# Fitting a minibinder to a bacterial DNA methyltransferase

A lone tryptophan sits among the prolines of this binding site, on a surface otherwise rich in glycine and alanine. The target is bacterial methylated-DNA--[protein]-cysteine S-methyltransferase, a DNA repair enzyme, and the binder is a helical miniprotein of 70 residues.

Target sequence: MTSSPEPLHAVLAETALGWAGVALSPSGIRYATLFHRTREACKGELSACGADFEPDDRAGDIVHLLQGYARGEVSLDDYPVDIPAGGQLQRRVWSALRDVPRGETRSYGWLTRRIGEPPGAARAVGAAVGANPIPLWLPCHRIIGSDGSLHGFGGGLAMKQAILEAEGALPKSLL

Starting binder: MKEPKNPIQKMLYGKFKFYFEEYLKTGEFSSYLENQVFQAKADPELREFPYDWVKEKHPEAVELFKKLVA

Predicted starting complex, target first:
């Protein structure tokens, strides 16, 4: 069986929050990791999701962006993404995540209304948020509970809090 | 084993395989696995792959996996 007609090239970066990376298609970022403690783990996730490690001319820009992002210095919100084909609800959810500006949060209820779904769809919307294939670059971490609770995050709630603090959306911890 | 129907399933299957095998190696049950187990319970399209894959590739871990999704 032939491989996918569209190659995915991995780029990894060591950042202040740990190792992160992406899988790049010709159109942009198709997959992203969160922060890993080791390069091996980050590389393993990218490999498991179908990326090879052939050089890509965009690598320098990606490394610079991830490192600056982890320091709270830059936004990832404008970099091209290549959202994988899938369910219509999922794609509408993922496409709307960038409607939440860096430094802000919104509720799951807000997101449900934003994409034109009735309140009864909130559970399915939450599931789609959690299935985001391109975290950080599509900012699912900016969706939180209406009571301010962080709910879930693929990298854990401590990482979600750290990311929101780095973006200026939450005050930094006093402890 | 069931082939992915679309690119998003392929990526989600790869992500689950990676994190489940990391859990088997390290014993650390990550917040990512908790979220993936929750997603599988909520999304019928993802429900069968984890069970089938674990039974095929890690039969010794089937009871552990059942406890995770219970």
């Amino acid at each position: 069986m032939t491989s996918s007609p569209e190659p995915l090239h991995a780029v990894l970066a060591e950042t202040a929050l740990g190792w992160a990376g992406v899988a790049l298609s010709p159109s942009g970022i198709r997959y992203a990791t969160l922060f890993h403690r080791t390069r091996e783990a980050c590389k393993g996730e990218l490999s498991a999701c179908g990326a090879d490690f052939e050089p890509d001319d965009r690598a320098g820009d990606i490394v610079h962006l991830l490192q600056g992002y982890a320091r709270g210095e830059v936004s990832l919100d404008d970099y091209p993404v290549d959202i994988p084909a899938g369910g219509q609800l999922q794609r509408r959810v993922w496409s709307a995540l960038r409607d939440v500006p860096r430094g802000e949060t919104r509720s799951y209820g807000w997101l449900t209304r934003r994409i034109g779904e009735p309140p009864g769809a909130a559970r399915a919307v939450g599931a789609a948020v959690g299935a985001n294939p391109i975290p950080l670059w599509l900012p699912c971490h900016r969706i939180i509970g209406s009571d301010g609770s962080l709910h879930g995050f693929g990298g854990g709630l401590a990482m979600k809090q750290a990311i929101l603090e780095a973006e200026g959306a939450l005050p930094k911890s006093l402890l | 084993m069931k082939e992915p129907k679309n690119p998003i399933q392929k990526m989600l299957y790869g992500k689950f395989k990676f994190y489940f095998e990391e859990y088997l190696k390290t014993g650390e049950f990550s917040s990512y696995l908790e979220n993936q187990v929750f997603q599988a319970k909520a999304d019928p399209e993802l429900r069968e792959f984890p069970y089938d894959w674990v039974k095929e590739k890690h039969p010794e871990a089937v009871e552990l996996f059942k406890k995770l999704v219970a």

Every structure here is computed, and each outcome reflects a model's rating of the interface rather than a measurement.

At the start, the binder's first helix places Ile8 against the target's Trp94, and Phe18 and Tyr19 against the target's Glu45. Its second helix meets the target loop containing Gly154 and Gly155. Each round mutates the best design so far, called the reference, and is compared with it.

## 1. What does Gln9→Arg do?

Prediction: Computed binding goes down. This position in the binder's first helix has no stable contact with the target as either glutamine or arginine, so the contacts do not explain the loss.

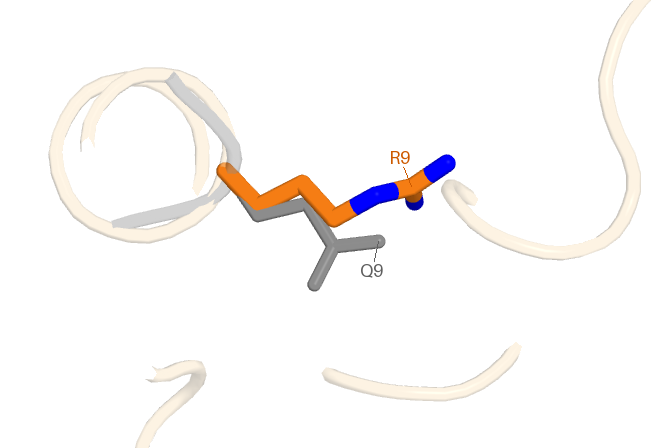
Gln9→Arg, with no target residue near enough to draw; close-ups show the old side chain in gray, the new in orange and target residues in blue. Each close-up shows one of several predicted models, with close polar atoms joined by dashes; the discussion ignores those that don't recur across predictions.

## 2. How do Ile8→Tyr, Lys15→Tyr, Ser31→Gln and Tyr32→Asp fare together?

Prediction: The variant is far inferior by the score, and the model cannot place it reliably. In the reference, binder Ile8 nestles against target Pro84, Trp94 and Pro133, while binder Lys15, Ser31 and Tyr32 meet target Cys49, Gly155 and Gly154, respectively. Both contact helices change at once, so no single mutation can be blamed.

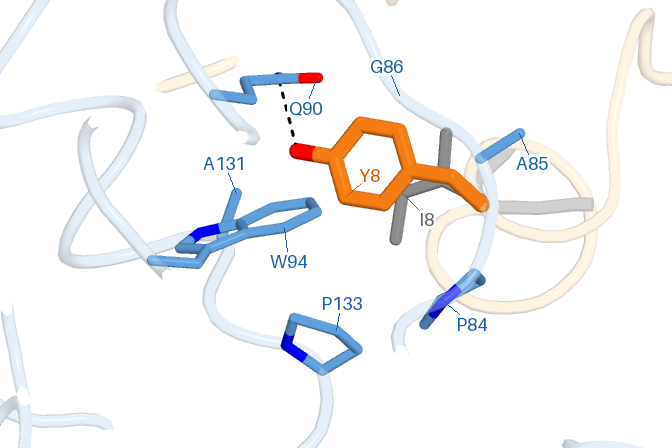
Ile8→Tyr beside target Pro84, Trp94 and Pro133.

## 3. What follows from Gly14→Thr?

Prediction: The mutation is predicted to diminish binding. In the binder's first helix, glycine only grazes target Ala48, whereas threonine rests against it. Binder Leu12 also gains contact with target Ala131, but binder Ile8 loses target Pro133. The added bulk may shift the helix out of its preferred seat.

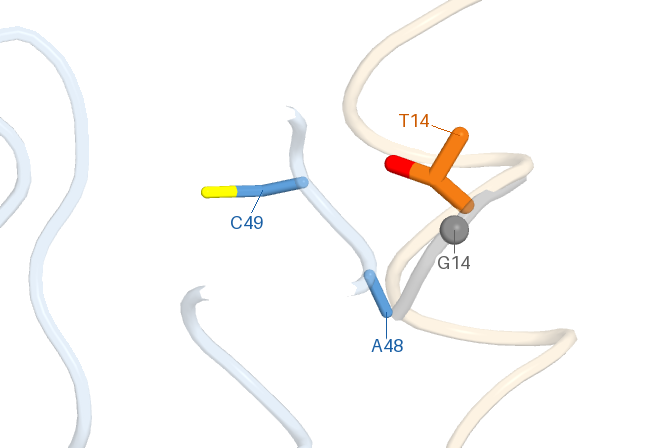
Gly14→Thr beside target Ala48 and Cys49.

## 4. What is the effect of Asn35→Asp?

Prediction: It comes out behind in the prediction. Asparagine, in the binder's second helix, brushes target Phe153 and Gly154, and aspartate sits more firmly on Gly154. A negative charge may be costly beside a loop that offers no positive partner.

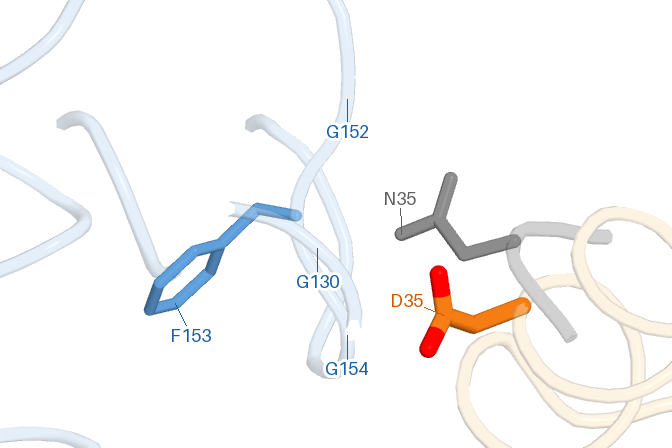
Asn35→Asp near target Gly130, Phe153 and Gly154.

## 5. What happens with Phe29→Tyr?

Prediction: Computed binding goes up sharply, and this design becomes the reference. Neither ring at this binder loop position keeps contact with the target. Nearby, however, binder Ser31 gains hydrogen bonds to the backbone of target Gly155 and Gly156, and farther away binder Pro7 picks up target Pro84. The added hydroxyl may act indirectly, by settling the start of the second helix.

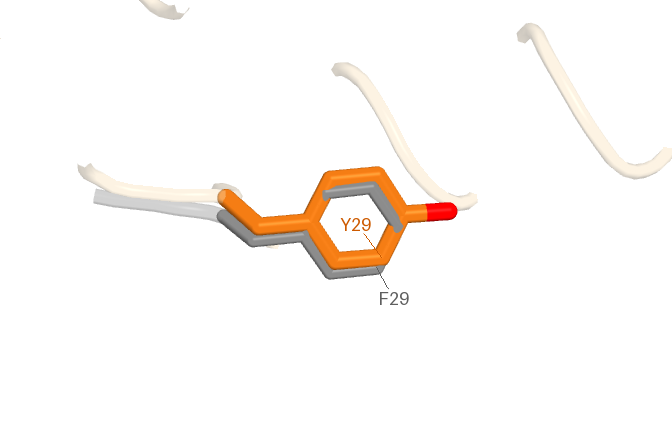
Phe29→Tyr, with no target residue close enough to show.

## 6. How does Tyr19→Phe compare?

Prediction: Predicted binding is stronger, and the mutation is kept. This first-helix ring still lies against target His36 and Glu45, but removing its hydroxyl ends a hydrogen bond to Glu45. That bond may not have repaid the cost of stripping water from the polar groups involved.

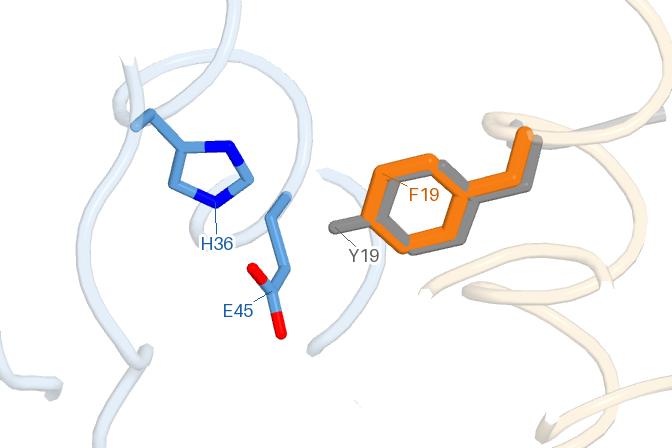
Tyr19→Phe beside target His36 and Glu45.

## 7. What comes of Glu3→Ile, Gln9→Arg, Glu48→Gln and Lys66→Glu?

Prediction: The combination is superior by the score, and all four mutations enter the reference. They lie in the binder's opening loop and its first, third and fourth helices, and none holds a target contact before or after. Binder Pro7 even loosens from target Pro84 and Ala85, so the contacts leave the gain unexplained. Gln9→Arg was unfavorable alone in round 1, a reminder that a successful group does not vouch for each member.

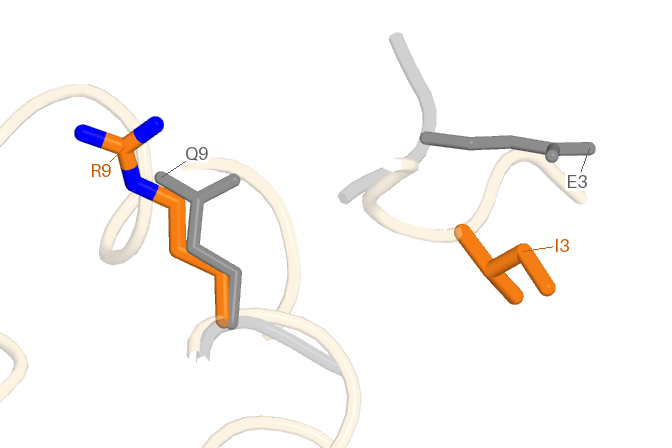
Glu3→Ile and Gln9→Arg, with no target residue within drawing range.

## 8. What do Ser31→Thr, Asn35→Asp, Phe38→Arg and Lys41→Glu do together?

Prediction: Predicted binding is weaker. Along the binder's second helix, Thr31 keeps the hydrogen bond to the backbone of target Gly155 but lacks serine's bonds to Gly154 and Gly156. Asp35 loses asparagine's bond to target Gly130, Arg38 gives up the ring's contact with target Gly126 and Ala127, and Glu41 loses a faint touch on target Arg123.

Binder Tyr32 also loses its backbone bond to target Gly154, while binder Gln39 switches its bond from target Ala127 to Gly130. The disturbed hydrogen bonding is a plausible cause, though no mutation is isolated here.

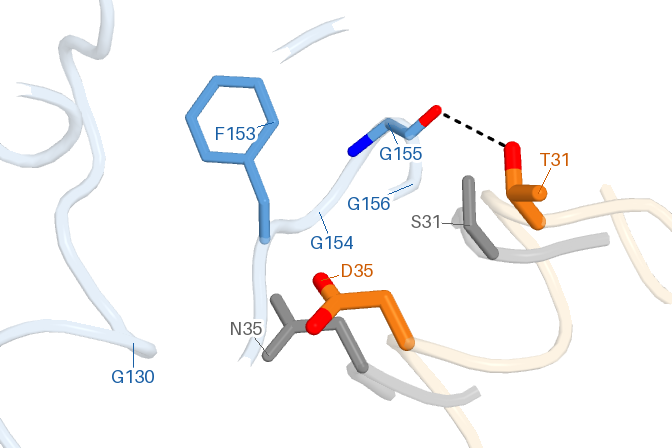
Ser31→Thr and Asn35→Asp near target Gly130 and Phe153 through Gly156.

## 9. What does Phe38→Glu change?

Prediction: Computed binding is about level, so the reference stays. The second-helix phenylalanine lies on target Gly126 and Ala127, while glutamate finds no lasting partner. The ring's contact apparently contributes little.

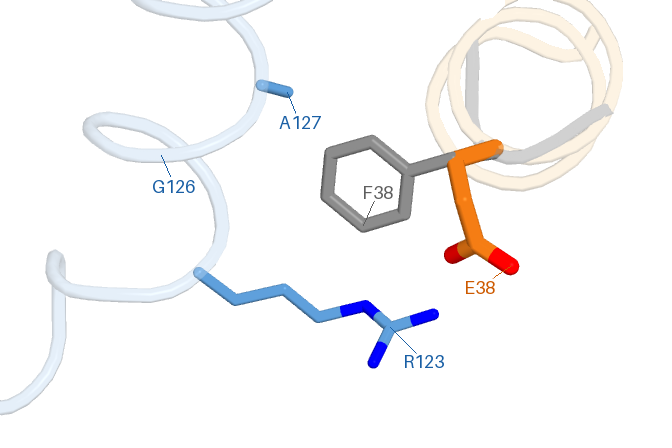
Phe38→Glu near target Arg123, Gly126 and Ala127.

## 10. How does Phe38→Ile fare?

Prediction: It roughly ties with the reference by the score and is not adopted. Isoleucine is hydrophobic but shorter than the ring, and it loses the contact with target Gly126 and Ala127. With glutamate faring similarly, hydrophobicity seems unimportant here.

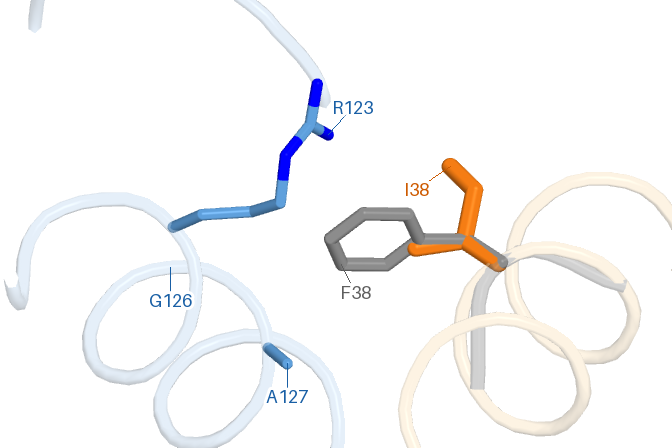
Phe38→Ile near target Arg123, Gly126 and Ala127.

## 11. What is the effect of Pro7→Phe?

Prediction: Computed binding goes down. Proline, early in the binder's first helix, only skims target Tyr31, Pro84 and Ala85, whereas phenylalanine presses on target Leu8, Arg30 and Pro84. Binder Lys15 trades its packing against target Glu45 for contact and a hydrogen bond with target Tyr31, and binder Phe18 gains target Ala48. The large ring may displace the helix, or proline may help shape its start.

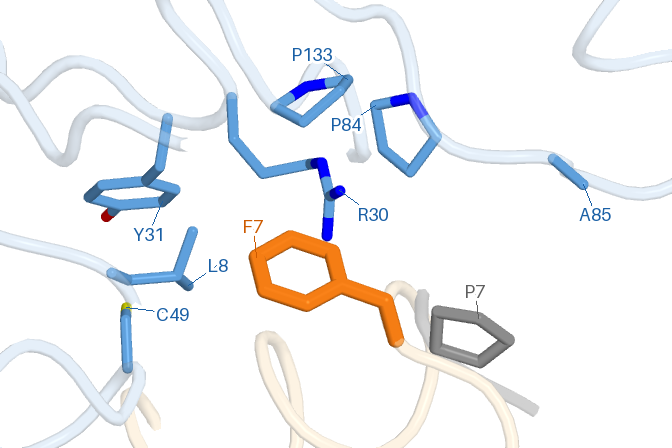
Pro7→Phe among target Leu8, Arg30, Tyr31 and Pro84.

## 12. What happens with Lys41→Arg?

Prediction: Predicted binding is essentially unchanged, and lysine stays. From the binder's second helix, lysine just reaches target Arg123, and arginine makes no persistent contact. The swap preserves the charge at what looks like a peripheral position.

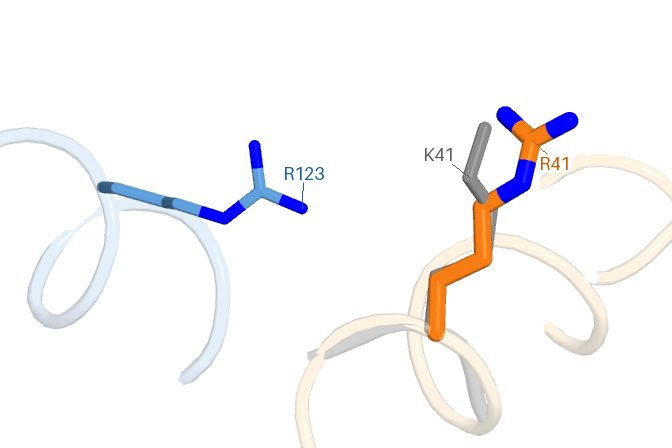
Lys41→Arg near target Arg123.

## 13. How does Tyr32→Arg compare?

Prediction: It comes out about even in the prediction and is not carried forward. At this second-helix position, both residues touch target His36, hydrogen bond to the backbone of target Phe35, and pair backbone to backbone with target Gly154.

Arginine gives up the ring's packing against target Leu34, Gly154 and Gly155, but adds a hydrogen bond to His36 and a salt bridge to target Glu45. Binder Pro7 regains target Pro84 and Ala85, and binder Asn35 shifts its packing from target Gly154 to Gly130. The gains and losses may simply cancel.

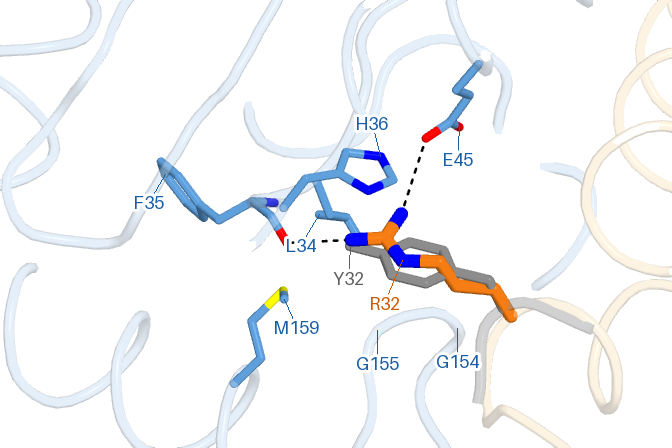
Tyr32→Arg among target Leu34, Phe35, His36, Glu45 and Gly154.

## 14. What comes of Met11→Arg, Leu12→Ile, Asn35→Ser and Gln39→Ile?

Prediction: The set is predicted to diminish binding greatly, and no trustworthy bound arrangement emerges. In the reference, binder Met11 rests on target Tyr31 and Pro133, and binder Leu12 on target Ala131. Binder Asn35 and Gln39 hydrogen bond to the backbone of target Gly130 and Ala127, respectively. Putting a charge in a hydrophobic patch and removing those amides could each hurt, but their effects cannot be separated.

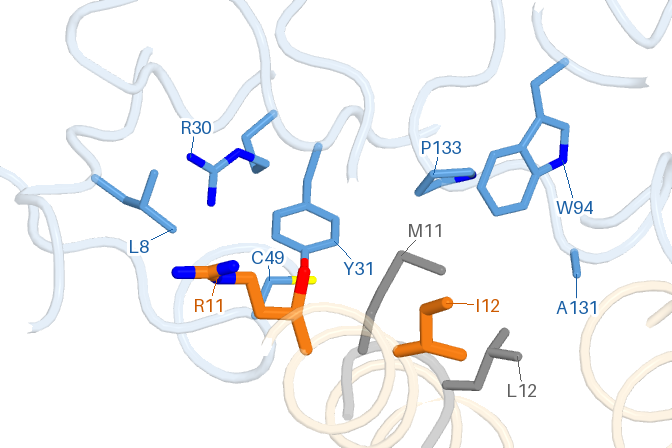
Met11→Arg and Leu12→Ile near target Tyr31, Trp94, Ala131 and Pro133.

## 15. What does Ser31→Gly do?

Prediction: Computed binding holds roughly steady, and serine stays. The second-helix serine hydrogen bonds to the backbone of target Gly154, Gly155 and Gly156, while glycine only brushes that loop. Binder Tyr32 gains contact with target Met159, which may compensate, or serine's bonds may matter less than they appear to.

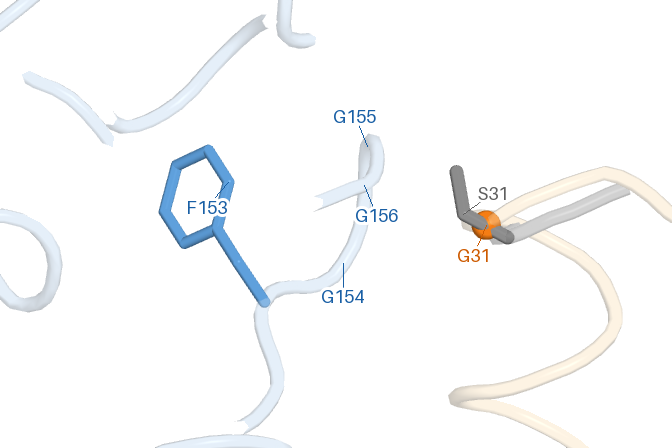
Ser31→Gly beside target Phe153 through Gly156.

## 16. What follows from Phe18→Gln?

Prediction: Predicted binding is much weaker. The first-helix ring lies across target Ala41, Gly44 and Glu45. Glutamine still touches Gly44 and Glu45 and adds hydrogen bonds to the backbone of Ala41 and Glu45, while binder Phe38 loses target Gly126. Alanine and glycine leave a shallow patch on the target helix, which a broad, nonpolar ring probably covers far better than a flexible amide.

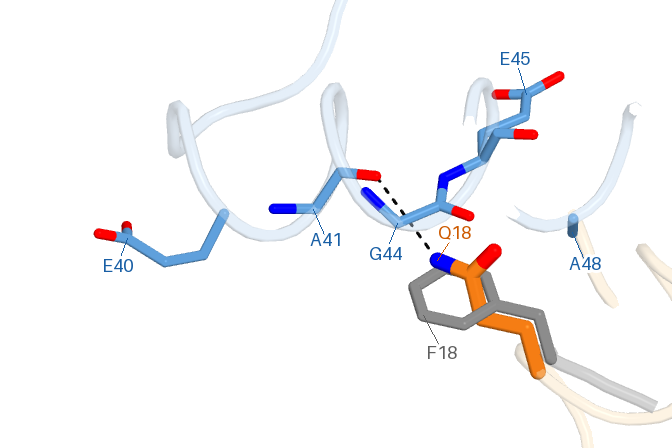
Phe18→Gln against target Ala41, Gly44 and Glu45.

## 17. What is the effect of Phe38→Gln?

Prediction: The variant is comparable by the score, leaving the reference in place. Glutamine loses the ring's contact with target Gly126 and Ala127. Charged, aliphatic and neutral polar replacements all fare alike, suggesting that this binder position is permissive.

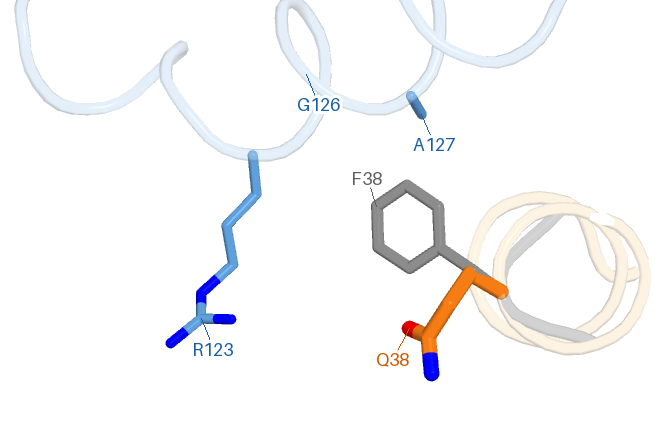
Phe38→Gln near target Arg123, Gly126 and Ala127.

## 18. How does Ser31→Asn fare?

Prediction: Predicted binding is about the same, and the mutation is not kept. Asparagine rests against target Gly155 and Gly156 without serine's hydrogen bonds. Together with the glycine variant, this suggests those bonds are dispensable and may not explain the gain in round 5.

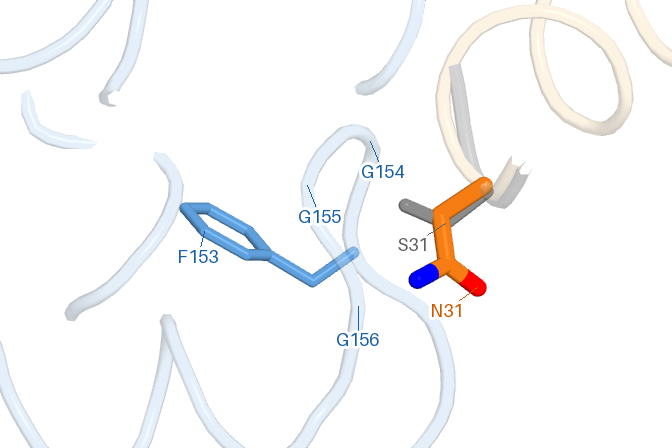
Ser31→Asn beside target Phe153 through Gly156.

## The best design and what the target wants

The best design is the reference set in round 7. It carries Glu3→Ile, Gln9→Arg, Tyr19→Phe, Phe29→Tyr, Glu48→Gln and Lys66→Glu. Its predicted binding is far stronger than the starting binder's, and its interface is modelled with confidence.

Final binder: MKIPKNPIRKMLYGKFKFFFEEYLKTGEYSSYLENQVFQAKADPELRQFPYDWVKEKHPEAVELFEKLVA

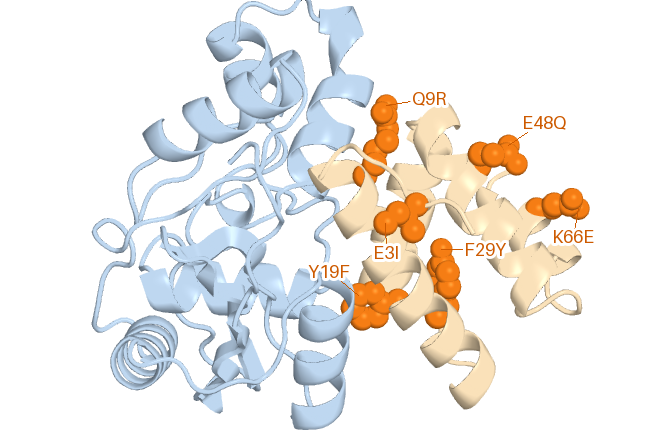
The final complex, with the target in pale blue, the binder in pale orange and side chains that differ from the start as orange spheres.

The predictions favor a largely hydrophobic face on the binder's first helix. The clearest case is Phe18 over target Ala41, Gly44 and Glu45, with phenylalanine also preferred to tyrosine at binder position 19. Binder Ile8, Met11 and Leu12 cover the target patch formed by Tyr31, Pro84, Trp94, Ala131 and Pro133, and binder Lys15 forms a salt bridge with target Glu45. These four were mutated only in groups, so their individual worth is uncertain.

On the binder's second helix, Tyr32, Asn35 and Gln39 hydrogen bond to exposed target backbone. The predictions favor neutral asparagine over aspartate at 35, accept arginine at 32, and tolerate every single substitution tried at 31, 38 and 41. In the preceding loop they strongly favor Tyr29, although it has no stable target contact.

The binder changes to avoid, by these predictions, are a polar amide at 18, a negative charge at 35, and added bulk such as phenylalanine at 7 or threonine at 14. Each makes new contacts in the model, yet each lowers computed binding.